Q: What is the target, and where does the binder sit?

A: It is a beta-hydroxyacyl-ACP dehydratase from Betaproteobacteria, or possibly one domain of it. The site spans an exposed strand edge, a neighbouring helix and nearby loops.

Q: The target sequence is: MTRISFTFEADHPAFAGHFPGRPIVPGVQLLDRVEKIAEFECGPCELKVAKFLSPAGPGELLDLEYSVEDGLLSFEIRCGDRRIATGRFSSRTS

The starting design, a 71-residue minibinder, is: SNNYGGFIPIEIELEGSGEVIVRRVKNVVDYLIEHVPEEYKESLRKIKKEAKSAESARRAFRKAALYIGYV

Modelled complex:
């Protein structure tokens, strides 16, 4: 199990227009971050499962935990005890 | 819930036949259309129309993920 921490600061371009009065880290930004890790670990991959469980806001410390087994990357993103997103990427190579 | 309303959890499996993946993505987008403010519904309707194959449905889901978590 590998753990990586990251934060989207309030001035991050991802919040522009997303959403007025309610800045939320877009789910696609979370998936893109994990996908880059999955490509590094497993090569070309594709998203197989995604669950978005609660919102992540600007300035919040996000903890990504993931494991890799047989070309599968399983991940979970948390903010403290709050589950933000989970999912799985699979290597395209068979 | 807070002043911005509640978070709407979304989950999806993008495995199986292309038709299954297309159907699952369209169902998620329909659910989002039902719950987002009016100004976002047309964008989601356009995204739904893009989902016609396994590959285009996966791309459509990534676009729709922009709207997850809105009330």
């Amino acid at each position: 199990m590998t753990r990586i921490s990251f934060t989207f600061e309030a001035d991050h371009p991802a919040f522009a227009g997303h959403f007025p009065g309610r800045p939320i880290v877009p789910g696609v930004q979370l998936l893109d971050r994990v996908e880059k890790i999955a490509e590094f670990e497993c090569g070309p991959c594709e998203l197989k499962v995604a669950k978005f469980l609660s919102p992540a806001g600007p300035g919040e410390l996000l903890d990504l935990e993931y494991s890799v087994e047989d070309g599968l990357l399983s991940f979970e993103i948390r903010c403290g005890d709050r589950r933000i997103a989970t999912g799985r990427f699979s290597s395209r190579t068979s | 819930s807070n002043n911005y309303g509640g978070f709407i959890p979304i989950e999806i499996e993008l495995e199986g036949s292309g038709e299954v993946i297309v159907r699952r993505v369209k169902n998620v987008v329909d659910y989002l259309i039902e719950h987002v403010p009016e100004e976002y519904k047309e964008s989601l309707r356009k995204i739904k129309k893009e989902a016609k194959s396994a590959e285009s449905a996966r791309r459509a889901f990534r676009k729709a993920a922009l709207y997850i978590g809105y009330v």

How do they meet?

A: Binder I10, I12 and L14 make backbone hydrogen bonds with target F52, A50 and K48, while the binder's third helix and loops cover adjoining surfaces. Every structure here, and every effect on binding, comes from computation rather than experiment.

Q: What happens with Y to F at position 4, F to L at 7, I to L at 10 and E to D at 15?

A: Computed binding goes down. Binder position 4 loses its hydroxyl, its hydrogen bond to target G21 and its contact with R22. Leucine at 7 leaves the target patch formed by F52, L53, S54 and P55. Binder L10 keeps its backbone bond, and D15 forms a salt bridge with target K48 instead of R88. The lost loop contacts are a plausible cause, but no mutation is isolated.

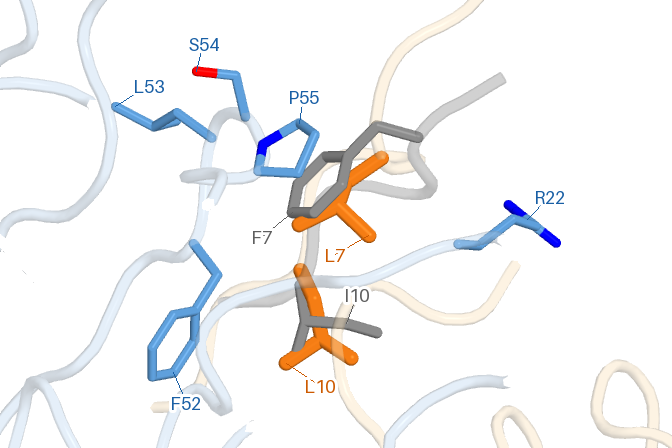
Binder I to L at 10 and F to L at 7, with old side chains gray, new ones orange, and target R22, F52, L53, S54 and P55 blue. Dashes in these pictures mark polar contacts in a single prediction; some don't hold up in repeat predictions, and the text doesn't count them.

Q: And Y to S at position 67, in the third helix?

A: The modelled interaction gets weaker. The tyrosine only grazes target F19, and serine makes no lasting contact. Perhaps the large ring supports the binder's own structure.

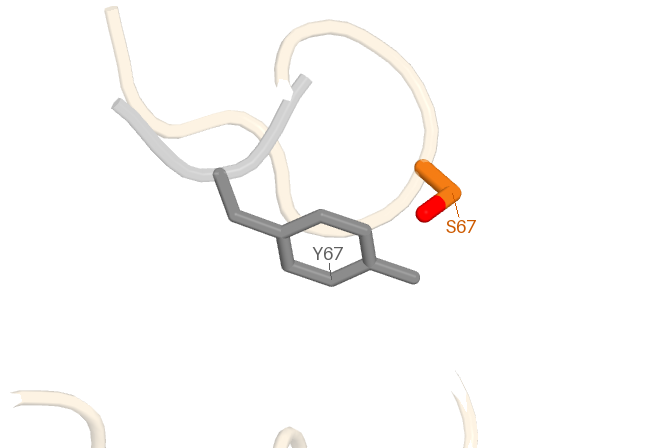
Binder Y to S at 67, with the old binder laid onto the new pose and no target residue near enough to draw.

Q: What about E to D at position 13, E to Q at 39, S to D at 53 and Y to F at 70?

A: Computed binding holds about steady. Binder position 13 still brushes target K48 and V49, while 39 and 53 stay clear. Phenylalanine at 70 rests against target F19 as tyrosine does, suggesting the hydroxyl is dispensable. The starting design remains the best so far.

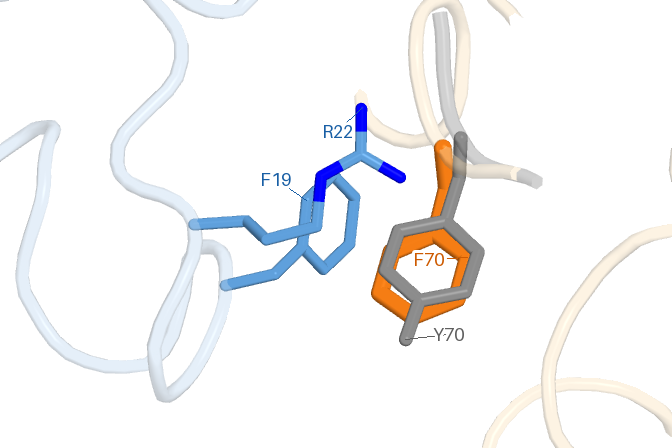
Binder Y to F at 70, with target F19 and R22.

Q: How does F to L at position 7 fare with I to F at 12?

A: The modelled interface deteriorates sharply, leaving no reliable pose from which to read contacts. Leucine may cover the target's F52 to P55 patch poorly, or a bulky ring at binder position 12 may disturb strand pairing with target A50.

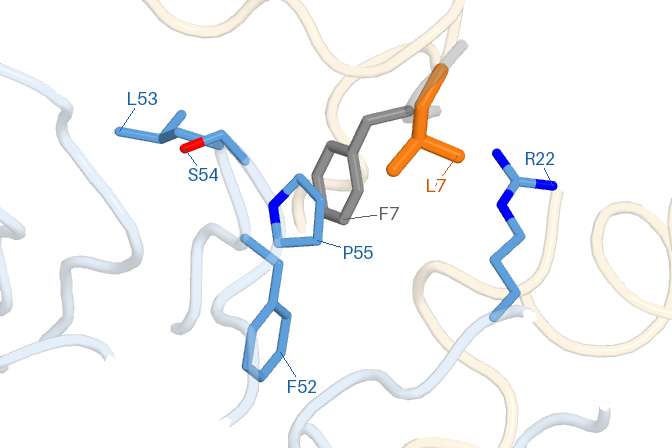
Binder F to L at 7, with target R22, F52, L53, S54 and P55.

Q: Suppose we take Y to F at position 4, F to A at 7, I to M at 10 and I to W at 68?

A: This is expected to reduce affinity greatly, and the binder's placement becomes uncertain. Binder positions 7, 10 and 68 all originally meet target F52, so reshaping them together could disrupt the fit around that ring. Position 4 also loses its hydrogen-bonding hydroxyl.

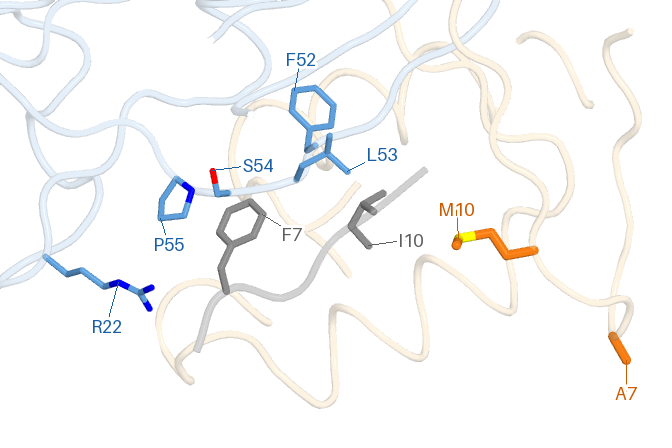
Binder I to M at 10 and F to A at 7, laid onto the earlier pose, with target R22, F52, L53, S54 and P55.

Q: What does I to V at position 10 do alone?

A: Computed binding goes down steeply, with no dependable pose. Binder I10 bonds to target F52 through its backbone, which valine could also do, so the contacts don't explain this. Isoleucine's exact shape may help seat the strand.

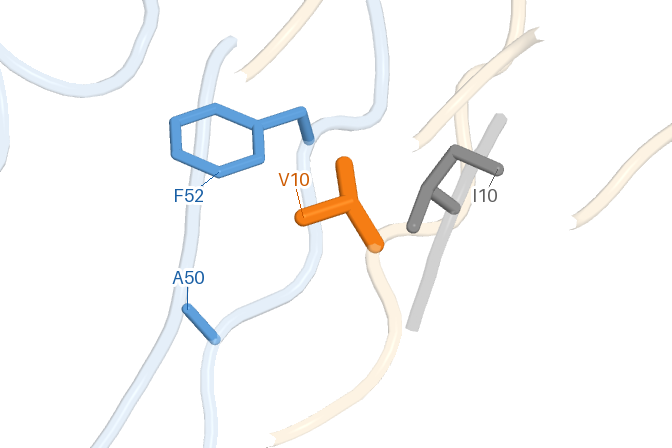
Binder I to V at 10, with target A50 and F52.

Q: And I to S at position 10, Y to F at 67, I to K at 68 and Y to F at 70?

A: The modelled interaction gets much weaker, and the pose is unresolved. Binder positions 67 and 70 keep rings suited to target F19, but 10 and 68, both originally beside target F52, turn polar or charged. That chemistry probably suits an aromatic neighbour poorly.

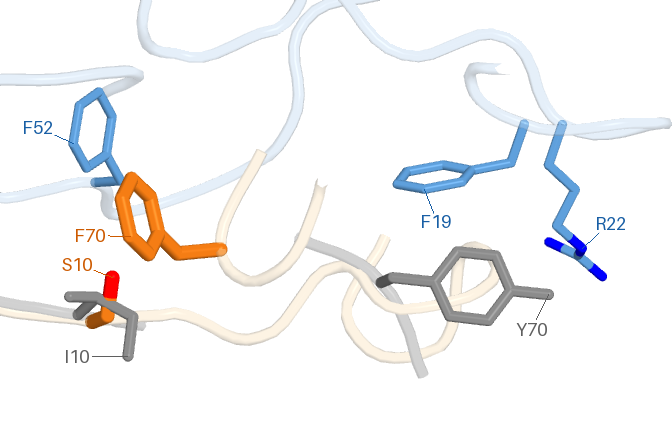
Binder I to S at 10 and Y to F at 70, with target F19, R22 and F52.

Q: What comes of E to K at position 39, in the second helix?

A: The modelled interface improves, making this the best design so far. Neither side chain holds a contact with the target, though binder R58 now lies against target E46, its salt-bridge partner. The effect seems indirect, perhaps through overall charge. K39 is carried forward.

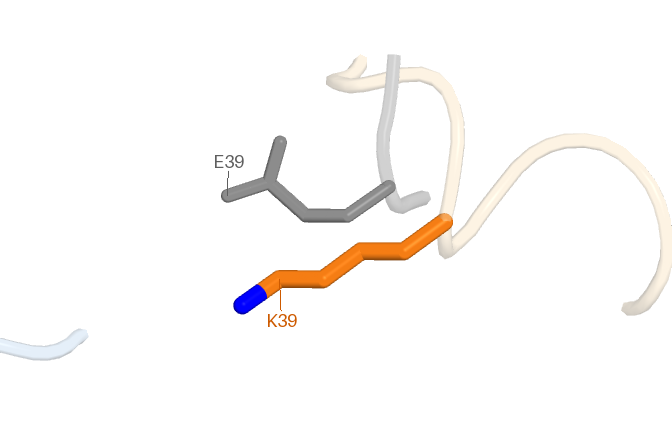
Binder E to K at 39, with no target residue near enough to draw.

Q: On that background, what about R to E at position 58 and R to K at 62?

A: Expected affinity is essentially unchanged. Binder E58 gives up the salt bridge to target E46 and faces like charges at E35 and E46, but escapes repulsion from K48 and hydrogen bonds to the L47 backbone. Binder K62 keeps the bridge to target E35 while losing D32 and L31. Gains may offset losses, and both arginines stay.

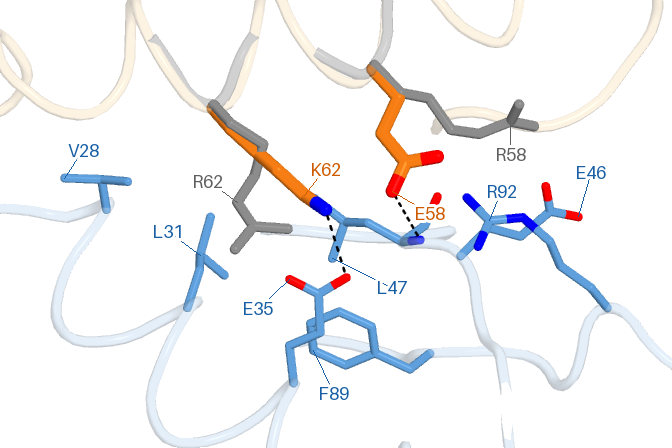
Binder R to E at 58 and R to K at 62, with target V28, L31, E35, E46, L47, F89 and R92.

Q: And I to M at position 10 with R to Q at 58?

A: Computed binding goes down. Binder M10 preserves the backbone bond to target F52, while Q58 trades the E46 salt bridge for a hydrogen bond to the target's L47 backbone. Since the previous design tolerates losing that bridge, position 10 is the likelier cause, though this is not isolated.

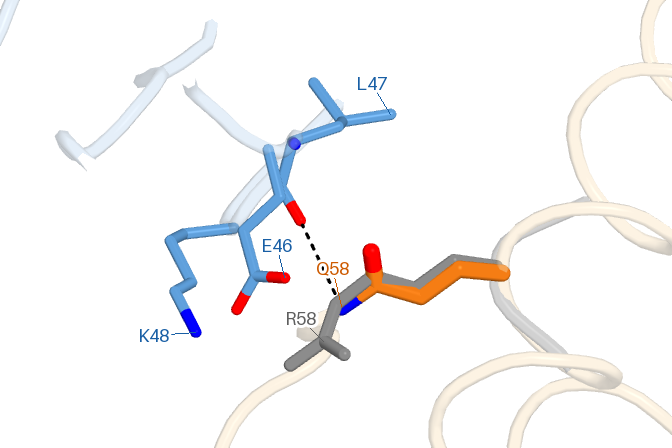
Binder R to Q at 58, with target E46, L47 and K48.

Q: What does L to A at position 66, in the third helix, do?

A: It is expected to reduce affinity. The backbone hydrogen bond with target H18 survives, but alanine cannot reach across H18 and P26 as leucine does. In this pose, nothing appears to replace that nonpolar contact.

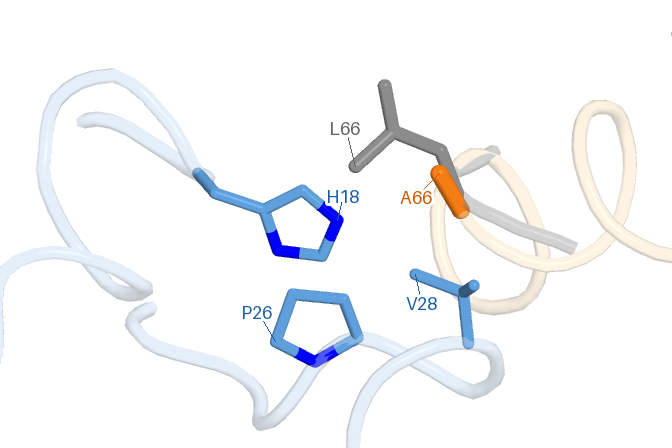
Binder L to A at 66, with target H18, P26 and V28.

Q: How about E to K at position 13 and E to M at 55?

A: The modelled interface deteriorates badly, and no trustworthy pose emerges. Lysine at binder position 13 would put positive charge near target K48. Methionine at 55 removes a salt bridge to target R92, though it also ends a repulsion with E46. Either mutation could be responsible.

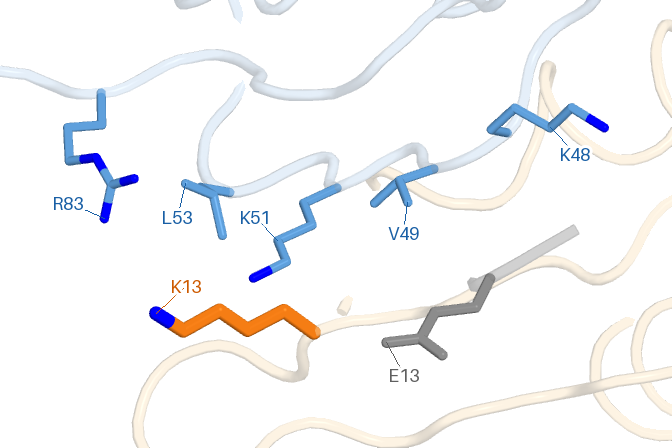
Binder E to K at 13, laid onto the earlier pose, with target K48, V49, K51, L53 and R83.

Q: What follows from Y to K at position 31 and Y to V at 70?

A: Computed binding goes up, and both mutations join the best design so far. Binder position 31, in the first helix, stays off the target. Valine at 70 keeps the contact with target F19, which binder Y40 now also meets. A compact nonpolar group may leave more room there, but the credit cannot be divided.

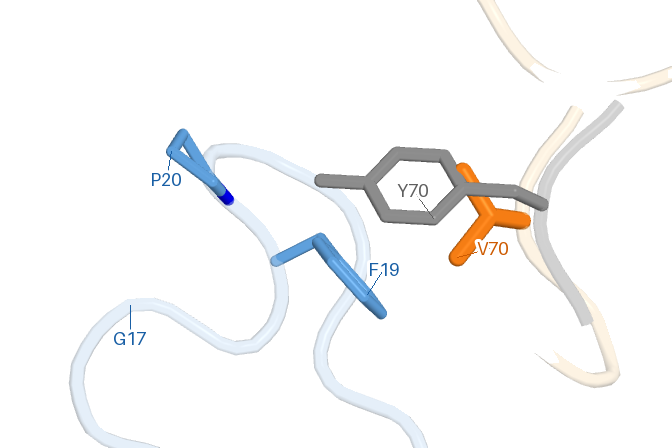
Binder Y to V at 70, with target G17, F19 and P20.

Q: From there, what about R to N at position 24 with L to A at 66?

A: The modelled interaction gets far weaker, with the pose in doubt. Alanine removes the binder side chain covering target H18 and P26. Binder R24 has no persistent target contact, so any contribution from its replacement is presumably indirect.

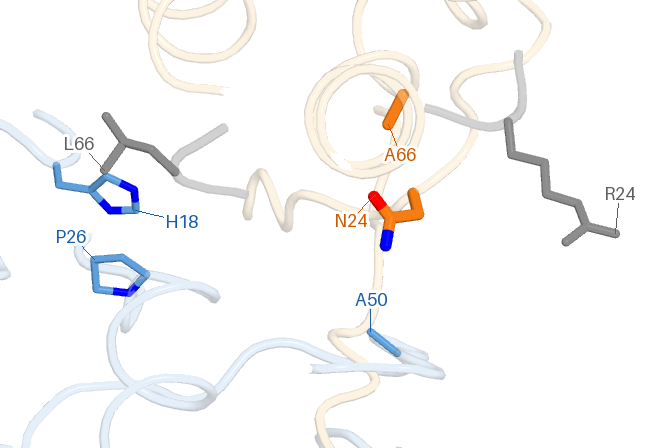
Binder L to A at 66 and R to N at 24, laid onto the earlier pose, with target H18, P26 and A50.

Q: And F to M at position 7 with L to M at 14?

A: The modelled interface is about as good as before. Long, flexible methionine at binder position 7 still covers target F52 through P55, so a ring seems unnecessary. Binder M14 retains target L47 and the backbone bond to K48, though it no longer nestles against K48. Neither mutation is kept.

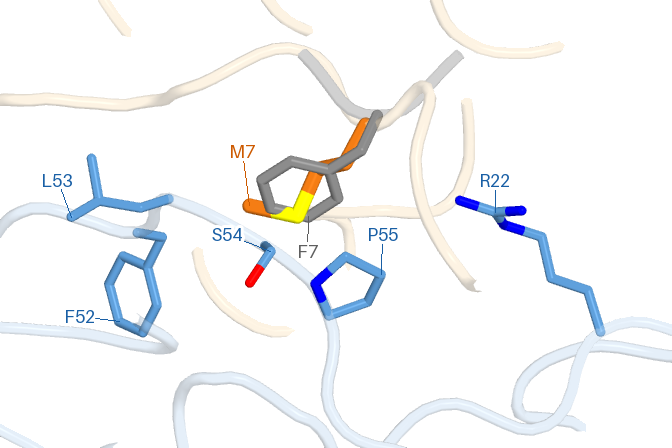
Binder F to M at 7, with target R22, F52, L53, S54 and P55.

Q: What about E to D at position 13, V to E at 20, S to D at 43 and L to A at 66?

A: Together they are expected to enhance affinity, and all are kept. Binder D13 still skims target K48 and V49, while positions 20 and 43 remain out of contact. Binder A66 leaves target H18 and P26 for V28, and binder A65 gains a backbone hydrogen bond to V28. Binder I10 and I12 now press against target F52 and A50, while binder F61 loses A50. The helix appears to reseat, which a small side chain may allow. Alanine alone fares worse in an earlier background, so the gain belongs to the combination.

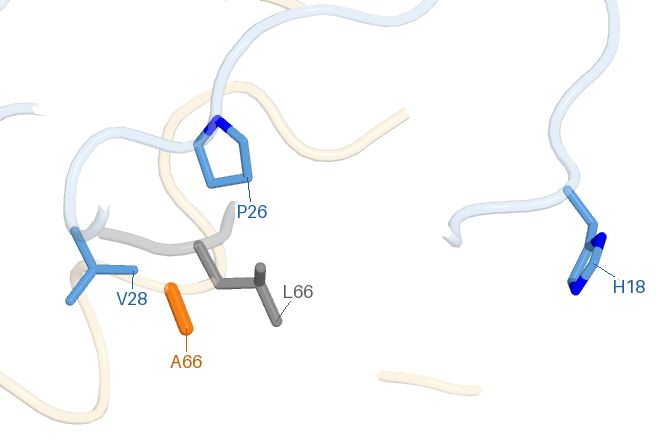
Binder L to A at 66, with target H18, P26 and V28.

Q: Which design is best overall?

A: This last one, with a confidently predicted interface and computed binding far above the start. Its sequence is: SNNYGGFIPIEIDLEGSGEEIVRRVKNVVDKLIEHVPEKYKEDLRKIKKEAKSAESARRAFRKAAAYIGVV

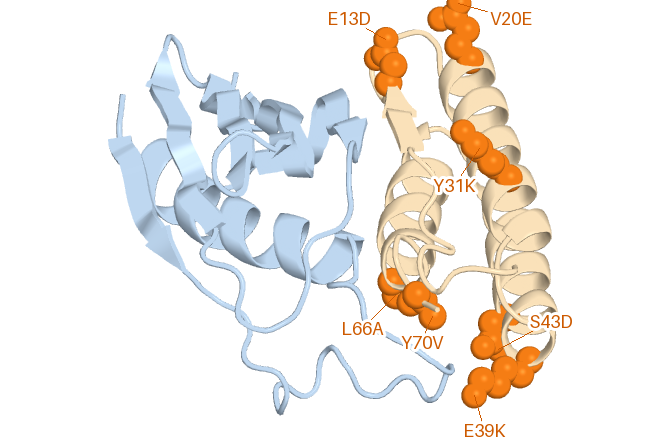
The final complex, with the target pale blue, the binder pale orange and side chains that differ from the start as orange spheres.

Q: What does this target want from a binder?

A: The predictions favor backbone pairing from binder positions 10, 12 and 14 to target F52, A50 and K48, with nonpolar side chains and specifically isoleucine at 10. Binder position 7 suits phenylalanine or methionine over target F52 to P55. Binder F61 and I68 supply nonpolar cover for target L47 and F52, while Y4 and a nonpolar residue at 70 meet target F19.

Acidic residues at binder positions 13 and 15 suit the target's basic K48 and R88. Binder R58 and R62 complement target E46, D32 and E35, although that pair tolerates some change. Alanine at 66 is favored only in the combination that brings it against target V28.

The predictions argue against valine at binder position 10, serine at 67 and shortening 66 alone. Less certainly, because these come with other mutations, they disfavor leucine or alanine at 7, phenylalanine at 12, lysine at 13, and tryptophan or lysine at 68.